# Designing a nanobody against EAF3

The target is the chromatin modification-related protein EAF3 from Apiospora, possibly just one domain of it.

Target sequence: MLKGLLVDDWENVTKNNQLVPIPHPKPVTKVMDDYLAYEKPRRIEGSAAIDILEETVAGLKEYFDKCLGRVLLYRFERAQYAEMREKWTSGGPEVQGKTPCESYGAEHLMRLITSLPELIAQTNMDQQSVNRLREELSKFCQWLERNAGSYFVNEYESPNAEYAEKAKN

Starting nanobody, numbered sequentially rather than by an antibody scheme: EVQLVESGGGLVQAGGSLRLSCAASGSISDSLAVGWYRQAPGKQRVVVASITSSGRTSYSNSVKGRFTISRDNAKNTVYLQMNSLKPEDTAVYYCWLFKGVISDYWGQGTQVTVSS

Co-folded model of the target and the binder:
């Protein structure tokens, strides 16, 4: 169950002072592209169901990019994020111009998904739209759970003492 | 929105026992974890014990073997049994409920004072 991965994620970062390696080897863009490749053939070609799927994935990626730095990070991760933001703006050619979805992976995406009920409550979404989103995310989470070994890292990293001192601030 | 109310704190002699209770206004079975933190005077709030949705428990090194966390999902209540209390355990104890990175809830705290 993805709940267990979320608990482990919380303990790894806040109790054990460990970090997901960033850039992630399987970033959110990869996760979502793979899900689309899996799910699109299961829907009727040219149907509204494919449009809804594509809009949901695009919206989730955009919202992830918007939320990551604001609400999805534990305190210990903030220095890592600051370093990554600097690379996005002025780093080398492999990282310059990239987005949160291109650098962060399933661990942080699941933090967003479990937070969506509270985040959506702050919006003007009507109940029918909320129900449709819930159905689409349920299908995504079932697929992600079956494939978790491919997208979640096996081990978090322990950073050096310089990072640990910087993260206290 | 979930409200947490702690009870069972008080003054106890070193070597004694107390049992803290935390009543939640909503279901605790939907949470990822529930637990107890404490804050001694002039110190930061630190974790004491937690229990996850799967029942996995975790304890700080200073309380292992002396404290036991448990929960009763039917009563929406979390317990902390504190045995062999030491003056160093003197603190305000806070109940905590974790639903996700933006969704954690805290009680107002209950004082535990251990006299030597």
């Amino acid at each position: 169950m993805l709940k267990g991965l979320l608990v482990d994620d919380w303990e790894n970062v806040t109790k054990n002072n460990q970090l997901v390696p960033i850039p992630h080897p399987k970033p959110v863009t990869k996760v979502m592209d793979d899900y689309l490749a899996y799910e699109k053939p299961r829907r009727i070609e040219g149907s509204a169901a494919i449009d809804i799927l594509e809009e949901t994935v695009a919206g989730l990626k955009e919202y992830f990019d918007k939320c990551l730095g604001r609400v999805l990070l534990y305190r210990f991760e903030r220095a890592q994020y600051a370093e990554m933001r600097e690379k996005w703006t002025s780093g080398g050619p492999e990282v310059q111009g990239k987005t949160p979805c291109e650098s962060y992976g399933a661990e942080h995406l699941m933090r967003l998904i479990t937070s969506l009920p509270e985040l959506i409550a702050q919006t003007n979404m009507d109940q029918q739209s909320v129900n449709r989103l819930r159905e689409e995310l349920s299908k995504f989470c079932q697929w992600l759970e079956r494939n978790a070994g491919s997208y979640f890292v096996n081990e978090y990293e322990s950073p050096n003492a310089e990072y640990a001192e910087k993260a206290k601030n | 929105e979930v409200q947490l109310v702690e009870s069972g704190g008080g003054l106890v002699q070193a070597g004694g026992s107390l049992r803290l209770s935390c009543a939640a206004s909503g279901s605790i079975s939907d949470s990822l974890a529930v637990g107890w933190y404490r804050q001694a005077p002039g110190k930061q709030r630190v974790v004491v014990a937690s229990i996850t949705s799967s029942g996995r428990t975790s304890y700080s090194n200073s309380v292992k073997g002396r404290f036991t966390i448990s929960r009763d999902n039917a009563k929406n209540t979390v317990y902390l049994q504190m045995n062999s209390l030491k003056p160093e355990d003197t603190a305000v104890y806070y109940c905590w409920l974790f639903k996700g990175v933006i969704s954690d809830y805290w009680g107002q705290g209950t004082q535990v004072t251990v006299s030597s």

All structures and binding changes here are computed predictions, not measurements.

## 1. R56S + I102P

The starting design is the first reference. Its R56, in CDR2, forms salt bridges with target D8 and E11, and its I102, in CDR3, rests against target V71, S115, E118 and L119. Which direction does predicted binding move with R56S + I102P?

Result: Sharply downward.

The model cannot place this variant with confidence. Serine gives up the positive charge, while proline shortens the side chain and constrains the loop. Either could be responsible.

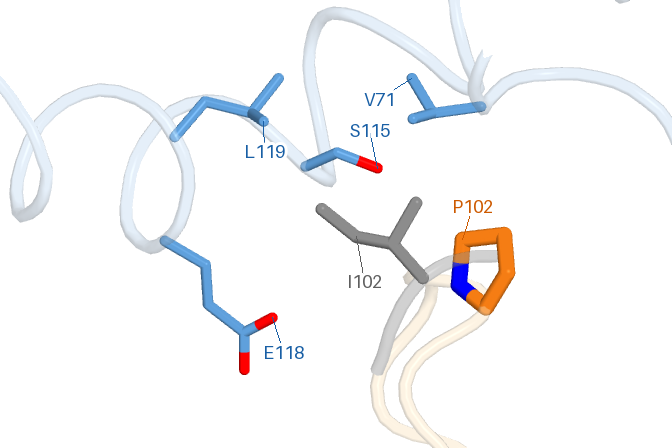
I102P laid onto the reference pose near target V71, S115, E118 and L119, with the old side chain gray, the new one orange and target residues blue. These views use one predicted model apiece and draw its polar contacts as dashes; the text counts only contacts that most of the models share.

## 2. F98Q + S103T

In the binder's CDR3, F98 lies against target W10 and S103 against target E118. In the model, does F98Q + S103T tighten or loosen the complex?

Result: It loosens the modelled complex greatly.

No reliable pose emerges. Polar glutamine is probably a poor substitute for a ring beside tryptophan, though threonine's extra methyl group may also crowd the loop.

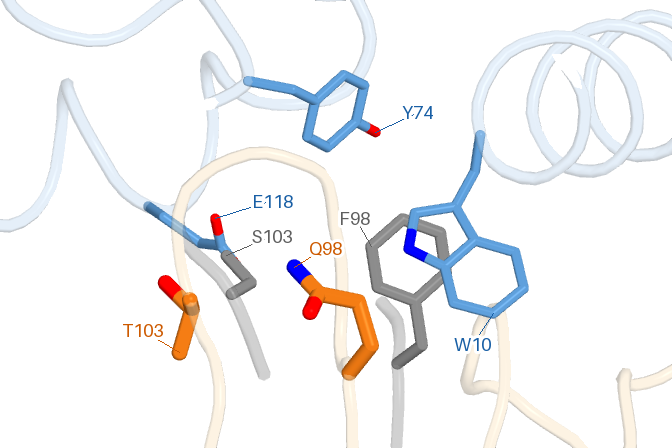
F98Q + S103T with target W10, Y74 and E118.

## 3. S53K + Y59K

Binder S53 only grazes target K3, and binder Y59 only grazes target K15. Would S53K + Y59K be a stronger or a weaker candidate?

Result: Weaker, the prediction suggests.

Its placement is uncertain. Both mutations put a lysine near a target lysine, so charge repulsion is a plausible cause.

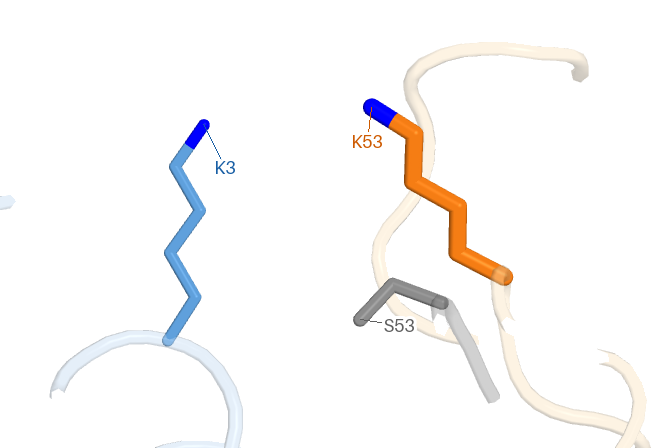
S53K with target K3.

## 4. S31D + A33S

In CDR1, binder S31 sits at the edge of target K3, and binder A33 at the edge of target W10. What is the predicted binding consequence of S31D + A33S?

Result: Greatly reduced binding.

The model finds no convincing pose, and such light original contacts do not explain so large a drop.

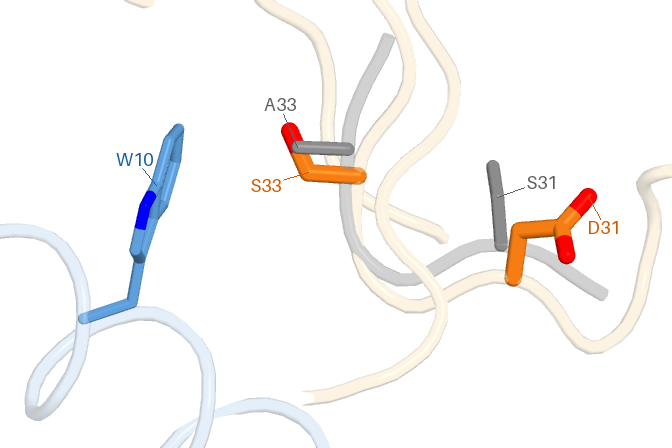
S31D + A33S with target W10.

## 5. S29D + Y105H

Binder S29 brushes target K3, while binder Y105 hydrogen-bonds to target E118. If we swap in S29D + Y105H, is the binder expected to hold on any differently?

Result: Not really; about the same as before.

D29 still only brushes K3, and H105 loses the hydrogen bond, keeping faint contact with E118. That bond may matter little. The starting design remains the reference.

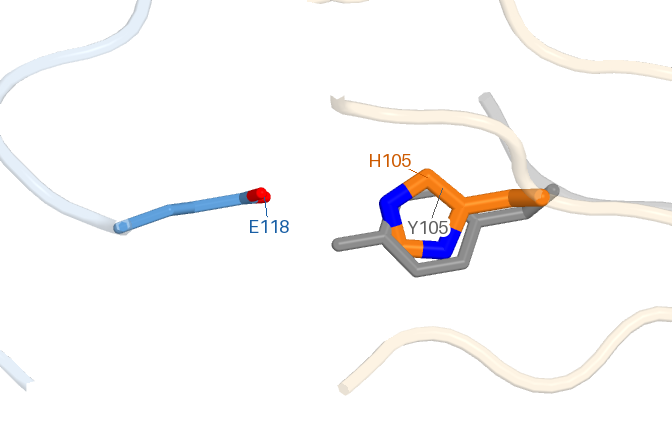
Y105H with target E118.

## 6. S29Y + S50F

Binder S29 has marginal contact with target K3, as does S50, in CDR2, with target W10. Which way does predicted binding move with S29Y + S50F?

Result: Upward.

F50 now packs against target W10 and E11, while Y29 stays peripheral. The ring at 50 probably covers surface that serine could hardly reach, although the two mutations are not tested separately. Both carry forward in the new reference.

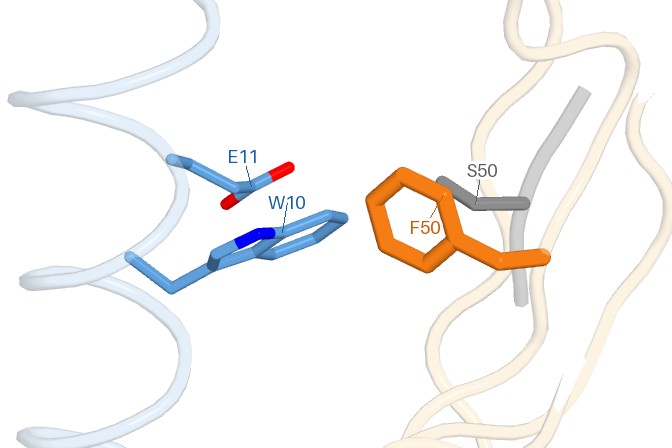
S50F with target W10 and E11.

## 7. L32V + T52I

Binder L32 leans on target K3 and L6, and binder T52 on target V7. Does L32V + T52I tighten or loosen the modelled complex?

Result: It loosens it considerably.

V32 keeps both partners and adds target T114, but I52 meets K3 instead of V7. Elsewhere on the binder, F50 trades W10 for V7, R56 loses its salt bridge to E11, Y37 reaches W10 and F98 reaches L6. The binder appears to have shifted, and the new contacts seem not to repay the lost ones.

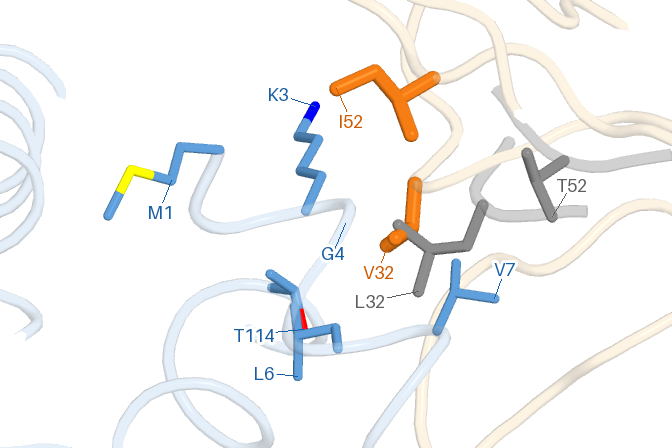
L32V + T52I with target M1, K3, G4, L6, V7 and T114.

## 8. L32D + I102F

In the reference, L32 contacts target K3 and L6, and I102 contacts target V71, S115 and L119. Does L32D + I102F make a stronger or a weaker candidate?

Result: Much weaker, by prediction.

No dependable pose is found. Aspartate brings a charge up to the nonpolar L6, and phenylalanine may be too bulky for the space isoleucine fills.

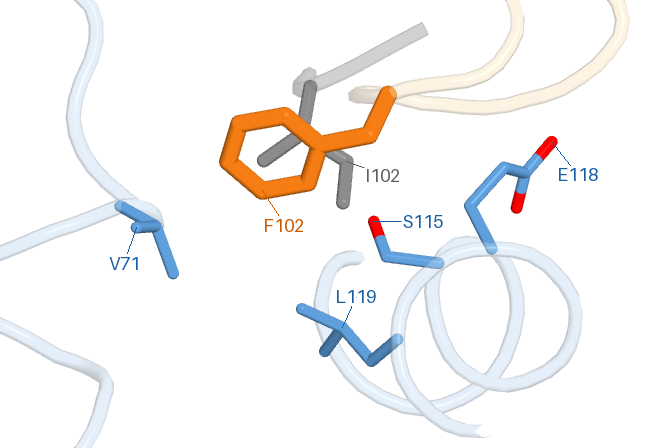
I102F laid onto the reference pose near target V71, S115, E118 and L119.

## 9. R56E + S103G

Binder R56 pairs with target D8 and E11, and in this reference S103 hydrogen-bonds to target E118. What does R56E + S103G do to computed binding?

Result: It reduces it severely.

The pose is again uncertain. Glutamate would face two like charges, while glycine removes a hydroxyl and makes CDR3 more flexible. Both variants lacking R56 fare badly, which suggests that this acidic patch prefers a positive partner.

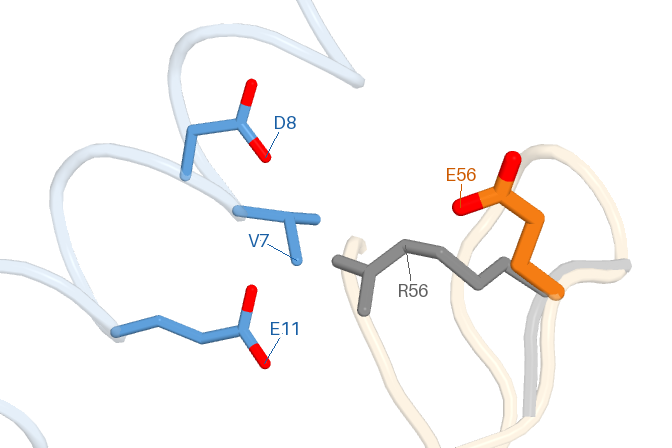
R56E laid onto the reference pose near target V7, D8 and E11.

## 10. K99H + V101M

Binder K99 skims target T114, and binder V101 nestles against target L72, Y74 and R111. With K99H + V101M swapped in, does the predicted hold change?

Result: Yes, the binder loses some hold.

H99 remains marginal. M101 keeps valine's partners and adds target L73, but binder I102 gives up V71 and picks up E118. The longer methionine may nudge its neighbour out of a better seat.

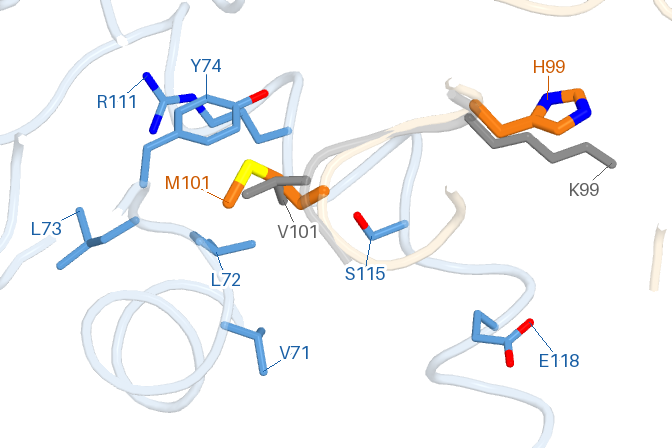
K99H + V101M with target V71, L72, L73, Y74, R111, S115 and E118.

## 11. D30E + F50L

Binder D30 lightly touches target K3, and binder F50 covers target W10 and E11. Where does predicted binding go with D30E + F50L?

Result: Downward.

E30 touches K3 just as lightly, while L50 keeps W10 but loses E11. Hydrophobicity alone may be insufficient at 50, where a ring offers a broader, flatter face.

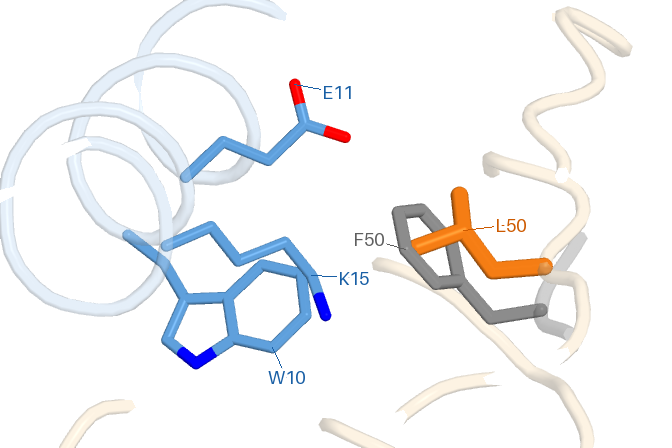
F50L with target W10, E11 and K15.

## 12. F50Y + T52I

The reference sets F50 against target W10 and E11, and T52 against target V7. In the model, does F50Y + T52I tighten or loosen the complex?

Result: It tightens the modelled complex.

Y50 keeps a ring on W10 and adds a hydrogen bond to E11, while I52 offers V7 a fully nonpolar partner. Binder L32 gains V7 and F98 gains target Y74, although R56 loses its salt bridge to D8.

Either mutation may contribute. T52I also appears in variant 7, so that setback probably reflects L32V or the combination. This variant becomes the reference, with Y29, Y50 and I52.

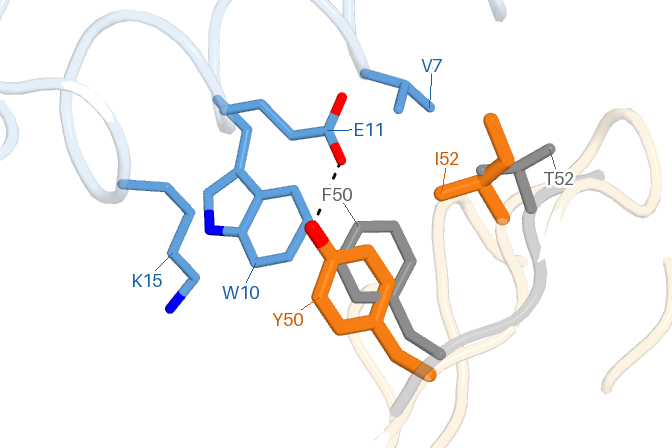
F50Y + T52I with target V7, W10, E11 and K15.

## 13. Y50S + I102T

Binder Y50 engages target W10 and E11, and binder I102 sits among target V71, S115, E118 and L119. Would Y50S + I102T be a stronger or a weaker candidate?

Result: Far weaker, the model suggests.

S50 loses both partners and hydrogen-bonds to target K15. T102 keeps V71 and S115, hydrogen-bonding to the latter, but loses E118 and L119. The new polar bonds apparently cannot replace the lost packing.

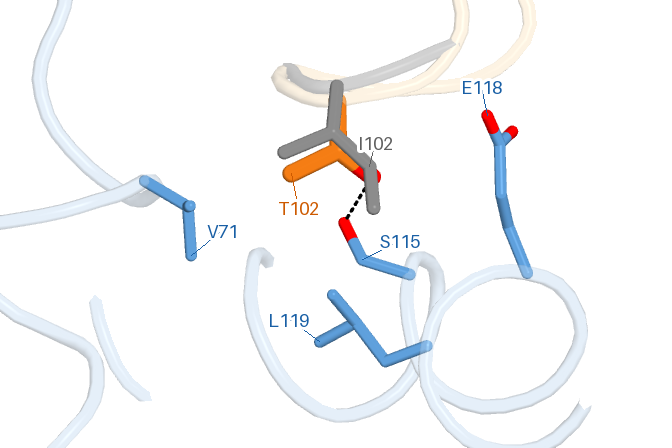
I102T with target V71, S115, E118 and L119.

## 14. Y50R + S103A

Binder Y50 lies on target W10 and bonds to E11, while binder S103 rests on target E118. What is the expected effect of Y50R + S103A on binding?

Result: Strongly reduced binding.

R50 forms a salt bridge with E11 but leaves W10 for V7, and A103 hardly reaches E118. Binder L32 and I52 lose V7, and D30 loses a backbone hydrogen bond to K3. Binder A33 and F98 now meet V7, and Y37 meets W10. As in variant 7, losing the ring contact between 50 and W10 accompanies a rearranged, seemingly poorer fit.

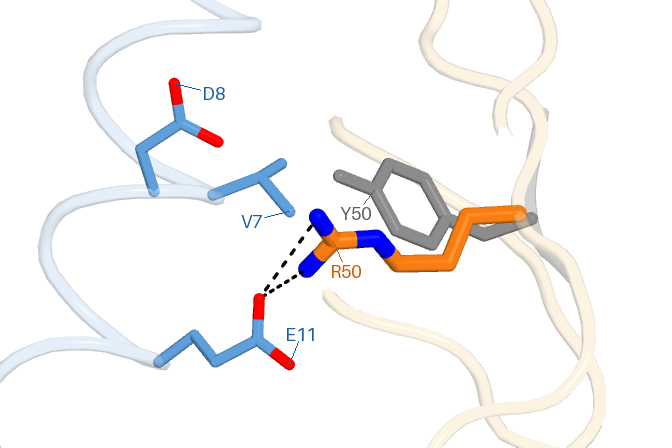
Y50R with target V7, D8 and E11, the reference binder laid onto the variant's pose.

## 15. L32F + S53A

Binder L32 contacts target K3, L6 and V7, and binder S53 grazes K3 and V7. If we swap in L32F + S53A, is the binder predicted to hold on differently?

Result: Yes, its hold weakens.

F32 keeps all three partners and adds target T114, and A53 settles against K3. The contacts give no clear reason for the decline, though phenylalanine may fit less comfortably than leucine.

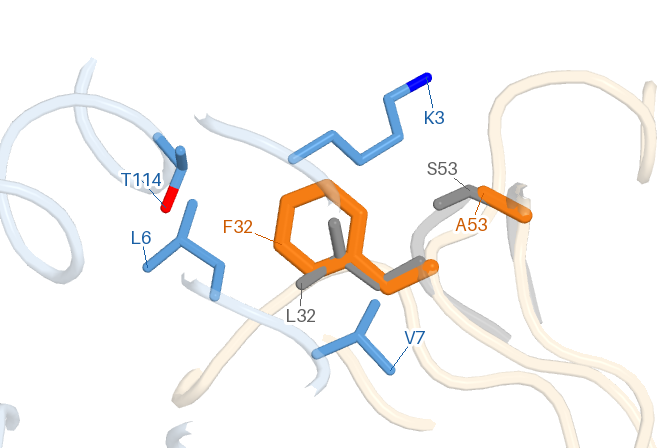
L32F + S53A with target K3, L6, V7 and T114.

## The overall best design

Variant 12 is the best, differing from the start by S29Y + S50Y + T52I. It is predicted to bind far better than the starting design, with moderate confidence in the modelled interface.

Final sequence: EVQLVESGGGLVQAGGSLRLSCAASGSIYDSLAVGWYRQAPGKQRVVVAYIISSGRTSYSNSVKGRFTISRDNAKNTVYLQMNSLKPEDTAVYYCWLFKGVISDYWGQGTQVTVSS

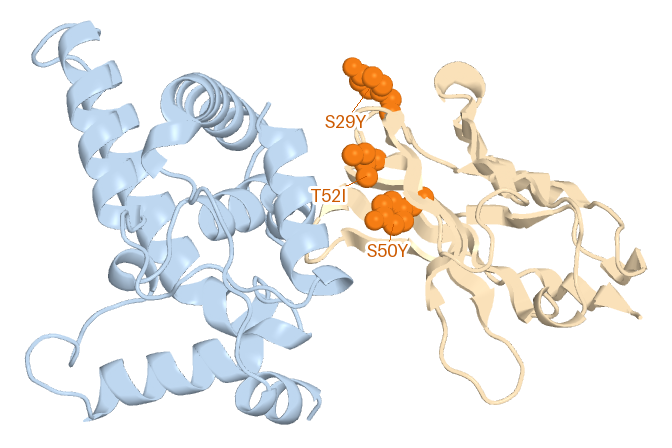
The whole final complex, with the target pale blue, the binder pale orange and the side chains that differ from the start as orange spheres.

## What this target wants from a binder

Every variant changes two positions, so single-residue preferences are inferences.

Around target W10, the predictions favor aromatic side chains: binder W96, F98 and a ring at 50. Tyrosine there can also hydrogen-bond to E11, which pairs with the positive R56. Target K3, L6 and V7 suit medium-sized aliphatic partners, with leucine at 32 and isoleucine at 52.

In CDR3, the predictions favor compact, branched hydrophobic residues: V101 against target L72, Y74 and R111, and I102 against V71, S115, E118 and L119. Serine is the safest choice at 103, beside E118, while positions 29 and 105 appear more tolerant.

The predictions argue against losing the ring at 50 or the positive charge at 56, resizing 32 or 102, making them polar, and placing lysines near target K3 and K15. They favor added contacts that leave the existing packing on W10 and V71 intact.